Minibinder variants against a Janibacter polyketide cyclase

A phenylalanine on a strand of the target, a polyketide cyclase from Janibacter, marked the binding site, where aromatic side chains of an 85-residue minibinder gathered around it. All structures and binding effects described here were predicted by computation, and none was measured.

Target sequence: MDIVQVGQMQEAIVRDLAEQAPPGWTQVRVAATSIDGFMQFSALGYVPGEEPDVMWPDTATIVTSDLSEAMYEPGKGTWFSMECTVEPAGEYHFTFNYDQPASFGDREPAEESWINDLRRYPRDWDNIPDWHLVKQRYTEDEWLASVQRYKEWLDSDDEKPFQG

Starting binder sequence: MKGLEYILVLEESADPKYTRALLLVKNKKEGIILPFVLDVPKGKTPEQIFELILMEFPEYESLKAFKGRWAWDEEKQRYIGINLN

Here is the predicted structure of the unmutated complex.
């Protein structure tokens, strides 16, 4: 993980949120989830005495989709979900979830997306949460072999229509 | 599905043979954005890119609901989905 790059991405997200926030805002809140290229993103702008405004910050969404990969670390993996708060004075705070279930409401990622996420962003077996489908469907040895076969496939000369 | 907007953004991939495609599906009813991200070989049309995204994410009704064409937005440098129905 490049800490400087990650910091720059966080600042770009915050800048876009502040630019898109409704007049009179006191806070913006973002919630995002990211599983194997499936993502959900929401942003709300808060103005005192008003209903929260739904925001459509395209740049913040795009940068958030890249942030999960940029934060990947061997052995640790990357986060399943994040939350962000931003205030007009320039204060902001990010929280990243590596080990709790991520909620998608009615739009759960496909089961294969959950499994592929950990194949693409592998972590040590002990860092895979017990609730995860990988822990339910594989022994440690089976999982390590599956990750290794995926890595060998990526490195092979076989035709690959996409990387994701 | 009514209330869905489709935006296709293309970025550089770390691999020079590929383009990073980000399909943003904006669900106006629920107030959320569903981004779908895939690196695709360079030289694909937006229609071809959408087909590759459907192949990678075949179970998502928000993707299947799109029936239309892609128009280039020169100002914002992205494709906008235009439903034909």
């Amino acid at each position: 993980m490049d800490i400087v790059q990650v910091g720059q991405m966080q600042e770009a997200i915050v800048r876009d949120l502040a630019e898109q926030a409704p007049p009179g805002w006191t806070q913006v809140r973002v919630a995002a989830t990211s599983i194997d290229g499936f993502m959900q993103f929401s942003a709300l702008g808060y103005v005192p005495g008003e209903e929260p405004d739904v925001m459509w910050p395209d740049t913040a969404t795009i940068v958030t989709s890249d942030l999960s990969e940029a934060m990947y670390e061997p052995g640790k993996g990357t986060w399943f979900s994040m939350e962000c708060t931003v205030e007009p004075a320039g204060e902001y705070h990010f929280t990243f979830n590596y080990d709790q279930p991520a909620s998608f409401g009615d739009r759960e990622p496909a089961e294969e997306s959950w499994i592929n996420d950990l194949r693409r962003y592998p972590r040590d077996w002990d860092n895979i949460p017990d609730w995860h489908l990988v822990k339910q469907r594989y022994t440690e040895d089976e999982w390590l072999a599956s990750v290794q076969r995926y890595k060998e496939w990526l490195d092979s000369d076989d035709e690959k229509p996409f990387q994701g | 599905m009514k209330g869905l907007e489709y935006i296709l953004v293309l970025e550089e991939s770390a691999d020079p043979k590929y383009t990073r495609a980000l399909l943003l599906v904006k669900n106006k009813k629920e107030g959320i954005i569903l981004p779908f991200v895939l690196d695709v070989p360079k030289g694909k049309t937006p229609e071809q890119i959408f087909e590759l995204i459907l192949m990678e994410f075949p179970e998502y009704e928000s993707l299947k609901a799109f029936k239309g064409r892609w128009a280039w937005d020169e100002e914002k440098q992205r494709y906008i989905g235009i439903n034909l129905n």

That phenylalanine, target F38, was met by binder F36, F57 and Y60. The binder's third strand ran alongside the target strand carrying it, while its second strand lay against target W56, D58 and I62. Each design was compared with the baseline, meaning the best sequence up to that point.

In the model, I32V rendered the binder no more or less sticky toward the target. Isoleucine at this third-strand position rested against target Q40, and valine, one carbon smaller, did too. Binder E30 also came near the like-charged target D106, at no evident cost. The starting sequence remained the baseline.

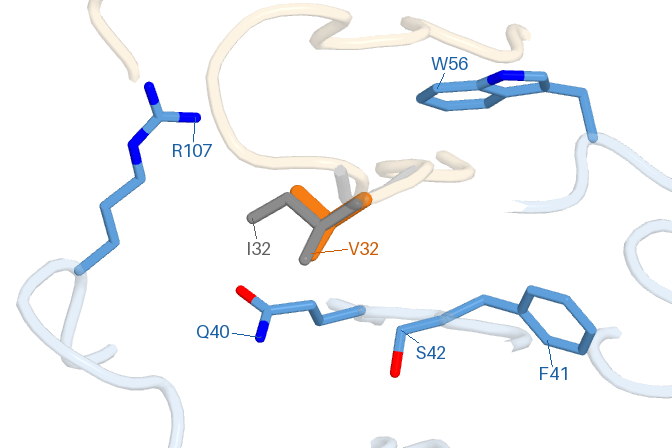
Binder I32V, with the old side chain in gray, the new one in orange, and target Q40, F41, S42, W56 and R107 in blue. In every panel, a dashed line is a polar contact in that particular model; the text goes by what most predictions agree on, which may be fewer bonds.

Per the model, P35L greatly enhanced recognition of the target. Proline in the third strand had touched target M39 and T61. Leucine kept both contacts and added a main-chain hydrogen bond to M39, while neighboring binder L34 gained contact with target F38. Proline lacks the amide hydrogen used in strand pairing, so supplying one probably explained much of the gain, although the larger side chain may have helped. This design became the baseline.

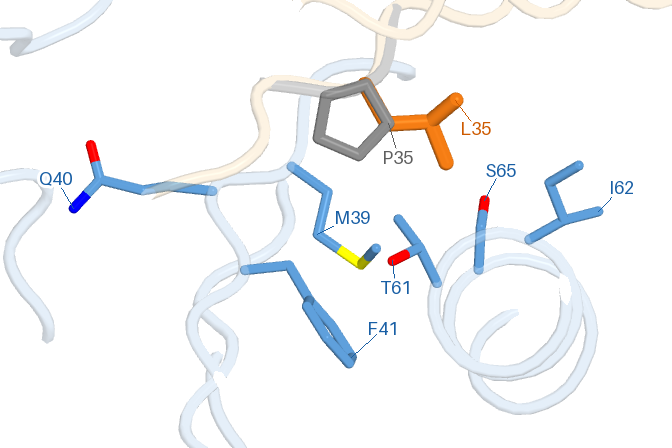
Binder P35L beside target M39, Q40, F41 and T61.

For predicted binding, E11R with K26N was inconsequential. In the first strand, arginine turned a like-charge approach to target D66 into a salt bridge. In the second, asparagine stayed against target W56 but gave up the lysine's salt bridge to target D58. The effects may have cancelled, or both may have been small. Neither replacement was kept.

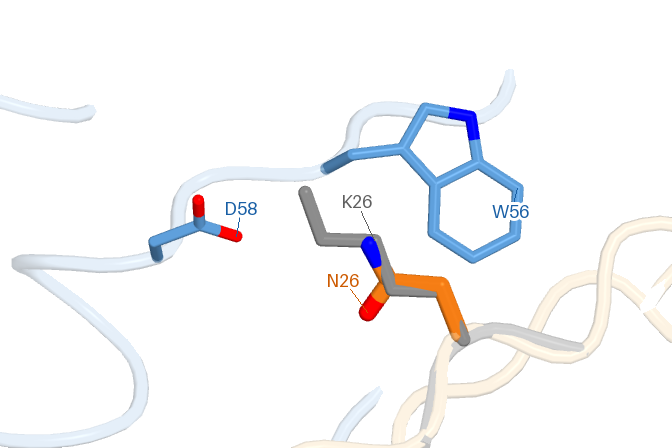
Binder K26N with target W56 and D58.

With F36M, the computed affinity stayed about where it was. Methionine lay against target F38 as the third-strand phenylalanine had, suggesting that a flexible nonpolar chain could stand in for the ring. Binder V37 lost its packing against target G37. The baseline was unchanged.

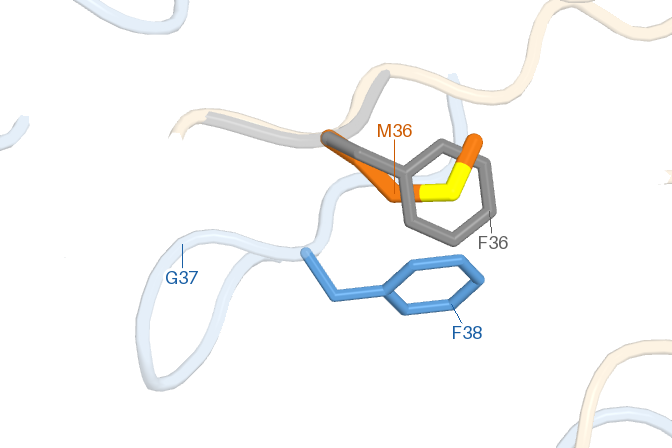
Binder F36M next to target G37 and F38.

Together, E56H and S62E rendered the modelled binder stickier toward the target. Binder E56, in the first helix, had sat close to the likewise negative target D36; histidine removed that pairing and leaned on target F162. Binder S62, in the second helix, had no consistent partner, whereas glutamate reached target R107 and formed a salt bridge. Better charge matching was the likely reason, though neither replacement was tested alone. Both joined L35 in the baseline.

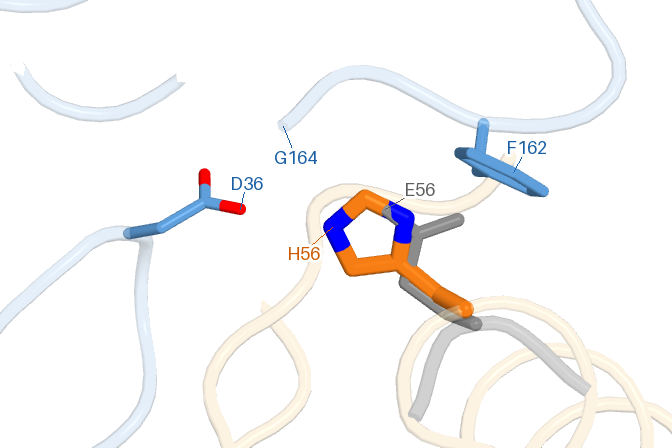
Binder E56H with target D36, F162 and G164.

Per the model, D39E probably left recognition of the target intact. Aspartate in the third strand had contacted target Q163 and shared a backbone hydrogen bond with it. With the longer glutamate, both interactions moved to target F162, which binder H56 no longer touched. This looked like an even exchange, and D39 was retained.

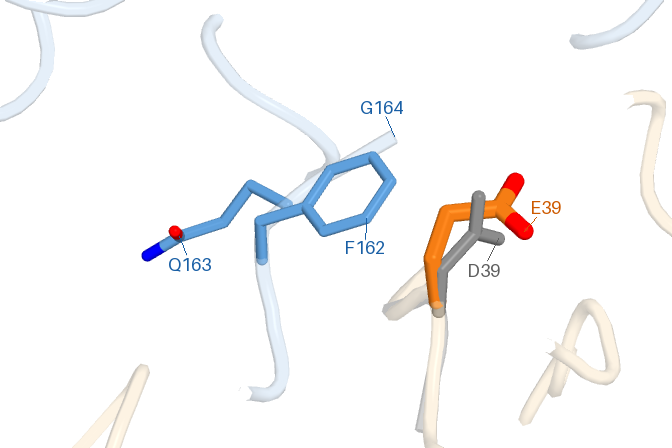
Binder D39E alongside target F162, Q163 and G164.

For binding to the target, D39N with F57Y was predicted to matter little. Asparagine traded target Q163 for hydrogen bonds to the backbone of target F162 and G164. Tyrosine preserved the loop phenylalanine's contacts with target G37 and F38 and added hydrogen bonds to the backbone of target D36 and G37. The new bonds may only have repaid the cost of displacing water. The pair was not carried forward.

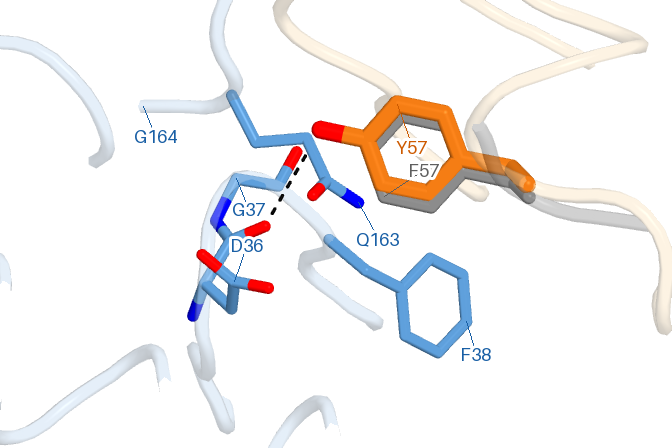
Binder F57Y among target D36, G37, F38 and Q163.

With Y18K and I33S, the expected affinity held roughly steady. Lysine in the second strand lost the tyrosine's hydrogen bond to the target K160 backbone and only grazed the target. Serine gave up the isoleucine's packing against target F41, W56 and T61 but kept the main-chain bond to F41. New contacts elsewhere, including a salt bridge from binder K44 to target E159, may have compensated. The baseline stood.

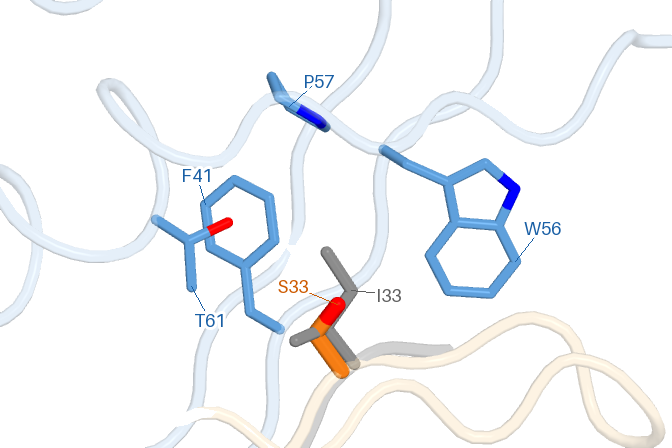
Binder I33S facing target F41, W56, P57 and T61.

Y18P made the binder neither more nor less sticky in the prediction. Tyrosine had engaged target K160 and Q163, while proline found no lasting partner. Binder K44 again paired with target E159, and binder M55 met target P161, suggesting that the target's tail could settle in more than one way. The replacement was not adopted.

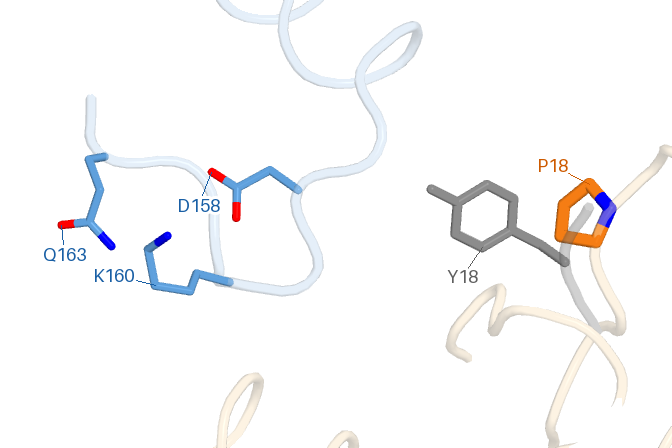
Binder Y18P with target D158, K160 and Q163.

According to the model, N27D with Y60M probably preserved recognition at about the same level. Position 27, previously at the fringe of the interface, gained a salt bridge to target R107, but binder E30 lost its own, so one acid seemed simply to displace another. Methionine kept the loop tyrosine's contact with target F38 and exchanged target R107 for P109. Neither replacement entered the baseline.

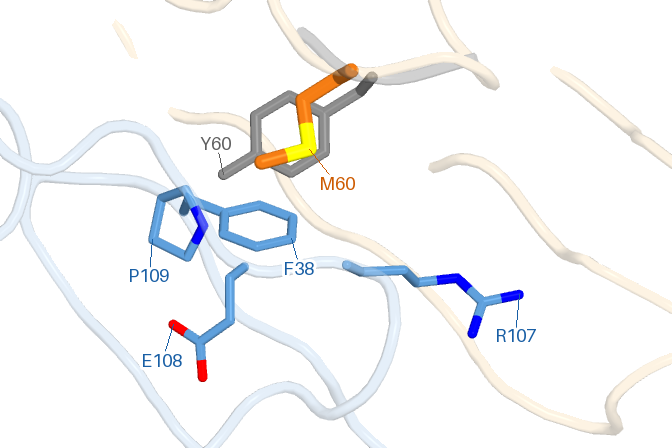
Binder Y60M near target F38, R107 and P109.

For computed binding, L24V with H56S was of little consequence. Leucine in the second strand had spanned target D58, T61 and I62, whereas valine reached only I62. Serine scarcely brushed target F162, where histidine had rested. This tolerance hinted that the histidine ring was not essential to the earlier gain, as serine also avoided a negative charge near target D36. The baseline kept L24 and H56.

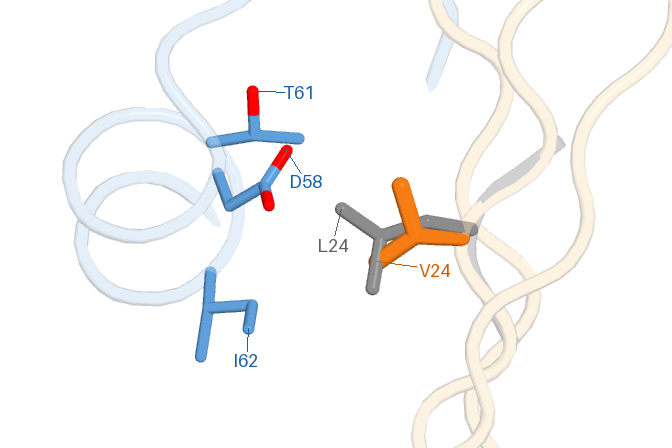
Binder L24V opposite target D58, T61 and I62.

With K28N and E59M, the predicted affinity was essentially unmoved. Asparagine nearly lost the lysine's contact with target W56, and methionine dropped the glutamate's hydrogen bond to the target A110 backbone without finding another partner. Both loop contacts therefore appeared dispensable. The pair was set aside.

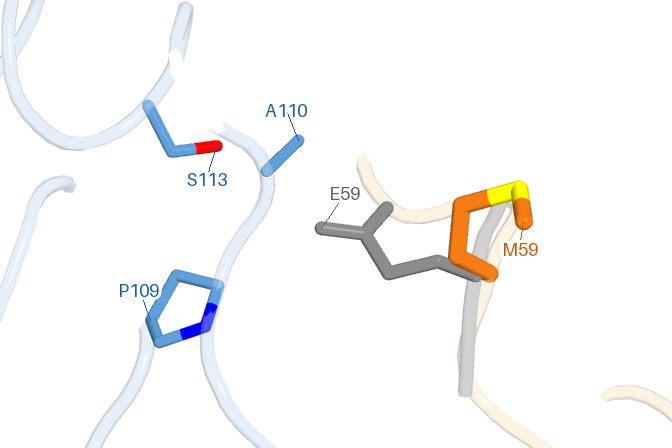
Binder E59M with target P109, A110 and S113.

K28Y with E30D left the modelled binder about as sticky as before. Tyrosine took the lysine's place against target W56, and aspartate maintained the glutamate's salt bridge to target R107. The loop thus kept the same partners, with no apparent reward for an aromatic ring. The baseline did not change.

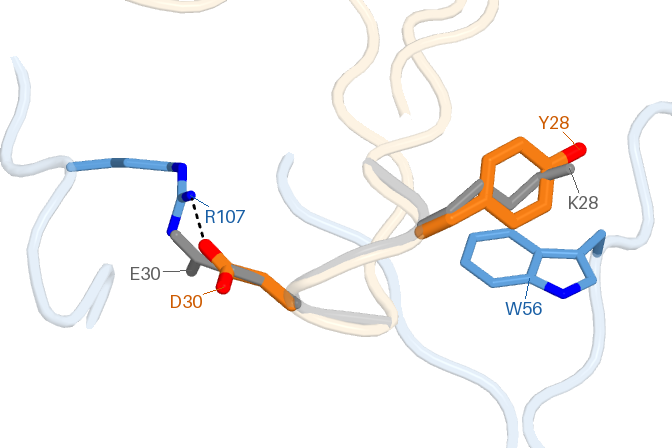
Binder K28Y and E30D beside target W56 and R107.

Per the model, E11V with D39F probably left recognition much as it was. Valine removed the negative charge near target D66 but made no stable contact itself. Phenylalanine shifted the backbone bond from target Q163 to F162 and lay against F162 and G164. Glutamate and asparagine had produced the same shift, so side-chain chemistry seemed to matter little at position 39. Neither replacement was retained.

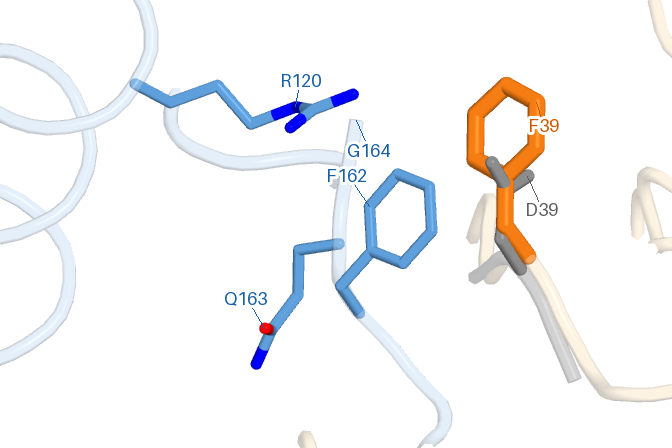
Binder D39F among target R120, F162, Q163 and G164.

For binding, D15T with V37N was computed to be inconsequential. The loop aspartate had only skimmed target Q163, while threonine settled against target F162. Asparagine kept the valine's main-chain bond to target G37 and also reached target G164. Binder D39 meanwhile lost its hold on target Q163, perhaps offsetting these additions. The baseline stayed in place.

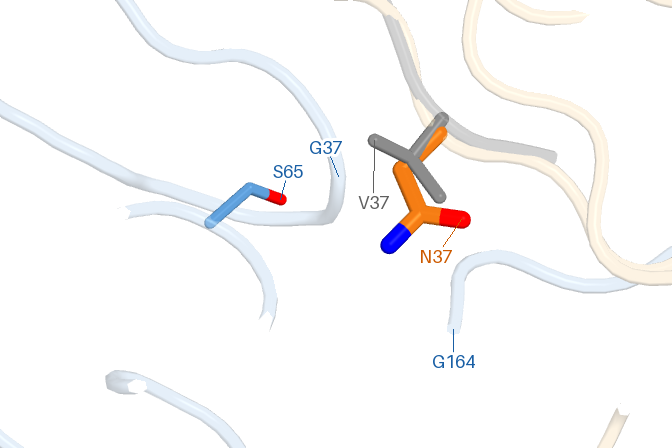
Binder V37N with target G37, S65 and G164.

With R20Y and L52I, the modelled affinity remained about level. Tyrosine removed a second-strand positive charge near target R120 but hardly reached target S65 and D66. Isoleucine in the first helix met target F162 more fully than leucine had, while binder V9 lost contact with target I62. The contacts did not reveal how these changes balanced, and neither replacement was kept.

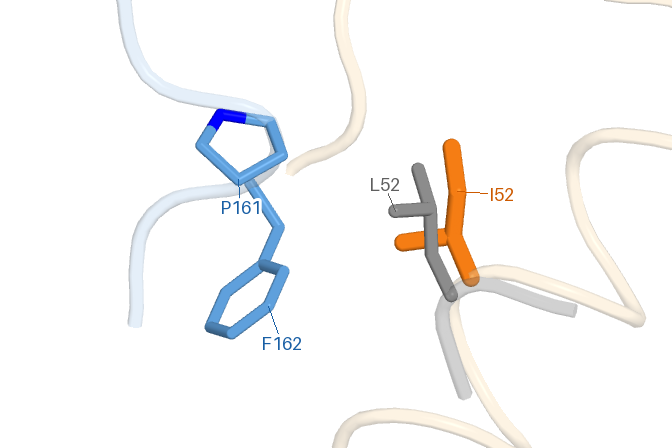
Binder L52I next to target P161 and F162.

The best design overall carried P35L, E56H and S62E. It was predicted to bind far better than the starting sequence, and its interface was modelled with confidence.

Final binder sequence: MKGLEYILVLEESADPKYTRALLLVKNKKEGIILLFVLDVPKGKTPEQIFELILMHFPEYEELKAFKGRWAWDEEKQRYIGINLN

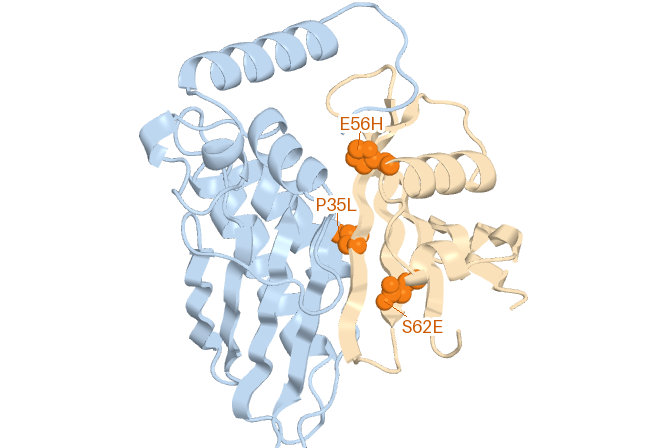
The whole final complex, with the target in pale blue, the binder in pale orange, and the side chains changed by P35L, E56H and S62E as orange spheres.

Above all, the predictions favored a third strand able to pair with the target, with backbone bonds from binder I33, L35 and V37 to target F41, M39 and G37. At position 35 they favored leucine, which offered both an amide hydrogen and a nonpolar side chain; proline was the residue to avoid. Around this pairing, nonpolar binder residues 34, 36, 57 and 60 covered target F38, and 9, 22 and 24 covered target I62, with methionine tolerated at 36 or 60 and valine at 24.

The predictions also favored a non-acidic residue at binder position 56, near target D36 and F162, combined with glutamate at 62 facing target R107. Designs that relieved like charges at binder 11 or 20, altered the loop by target W56, or rearranged contacts with the target's tail brought no clear predicted gain. What this target appeared to want was uninterrupted strand pairing, nonpolar cover beside it, and compatible charges on the binder's helices.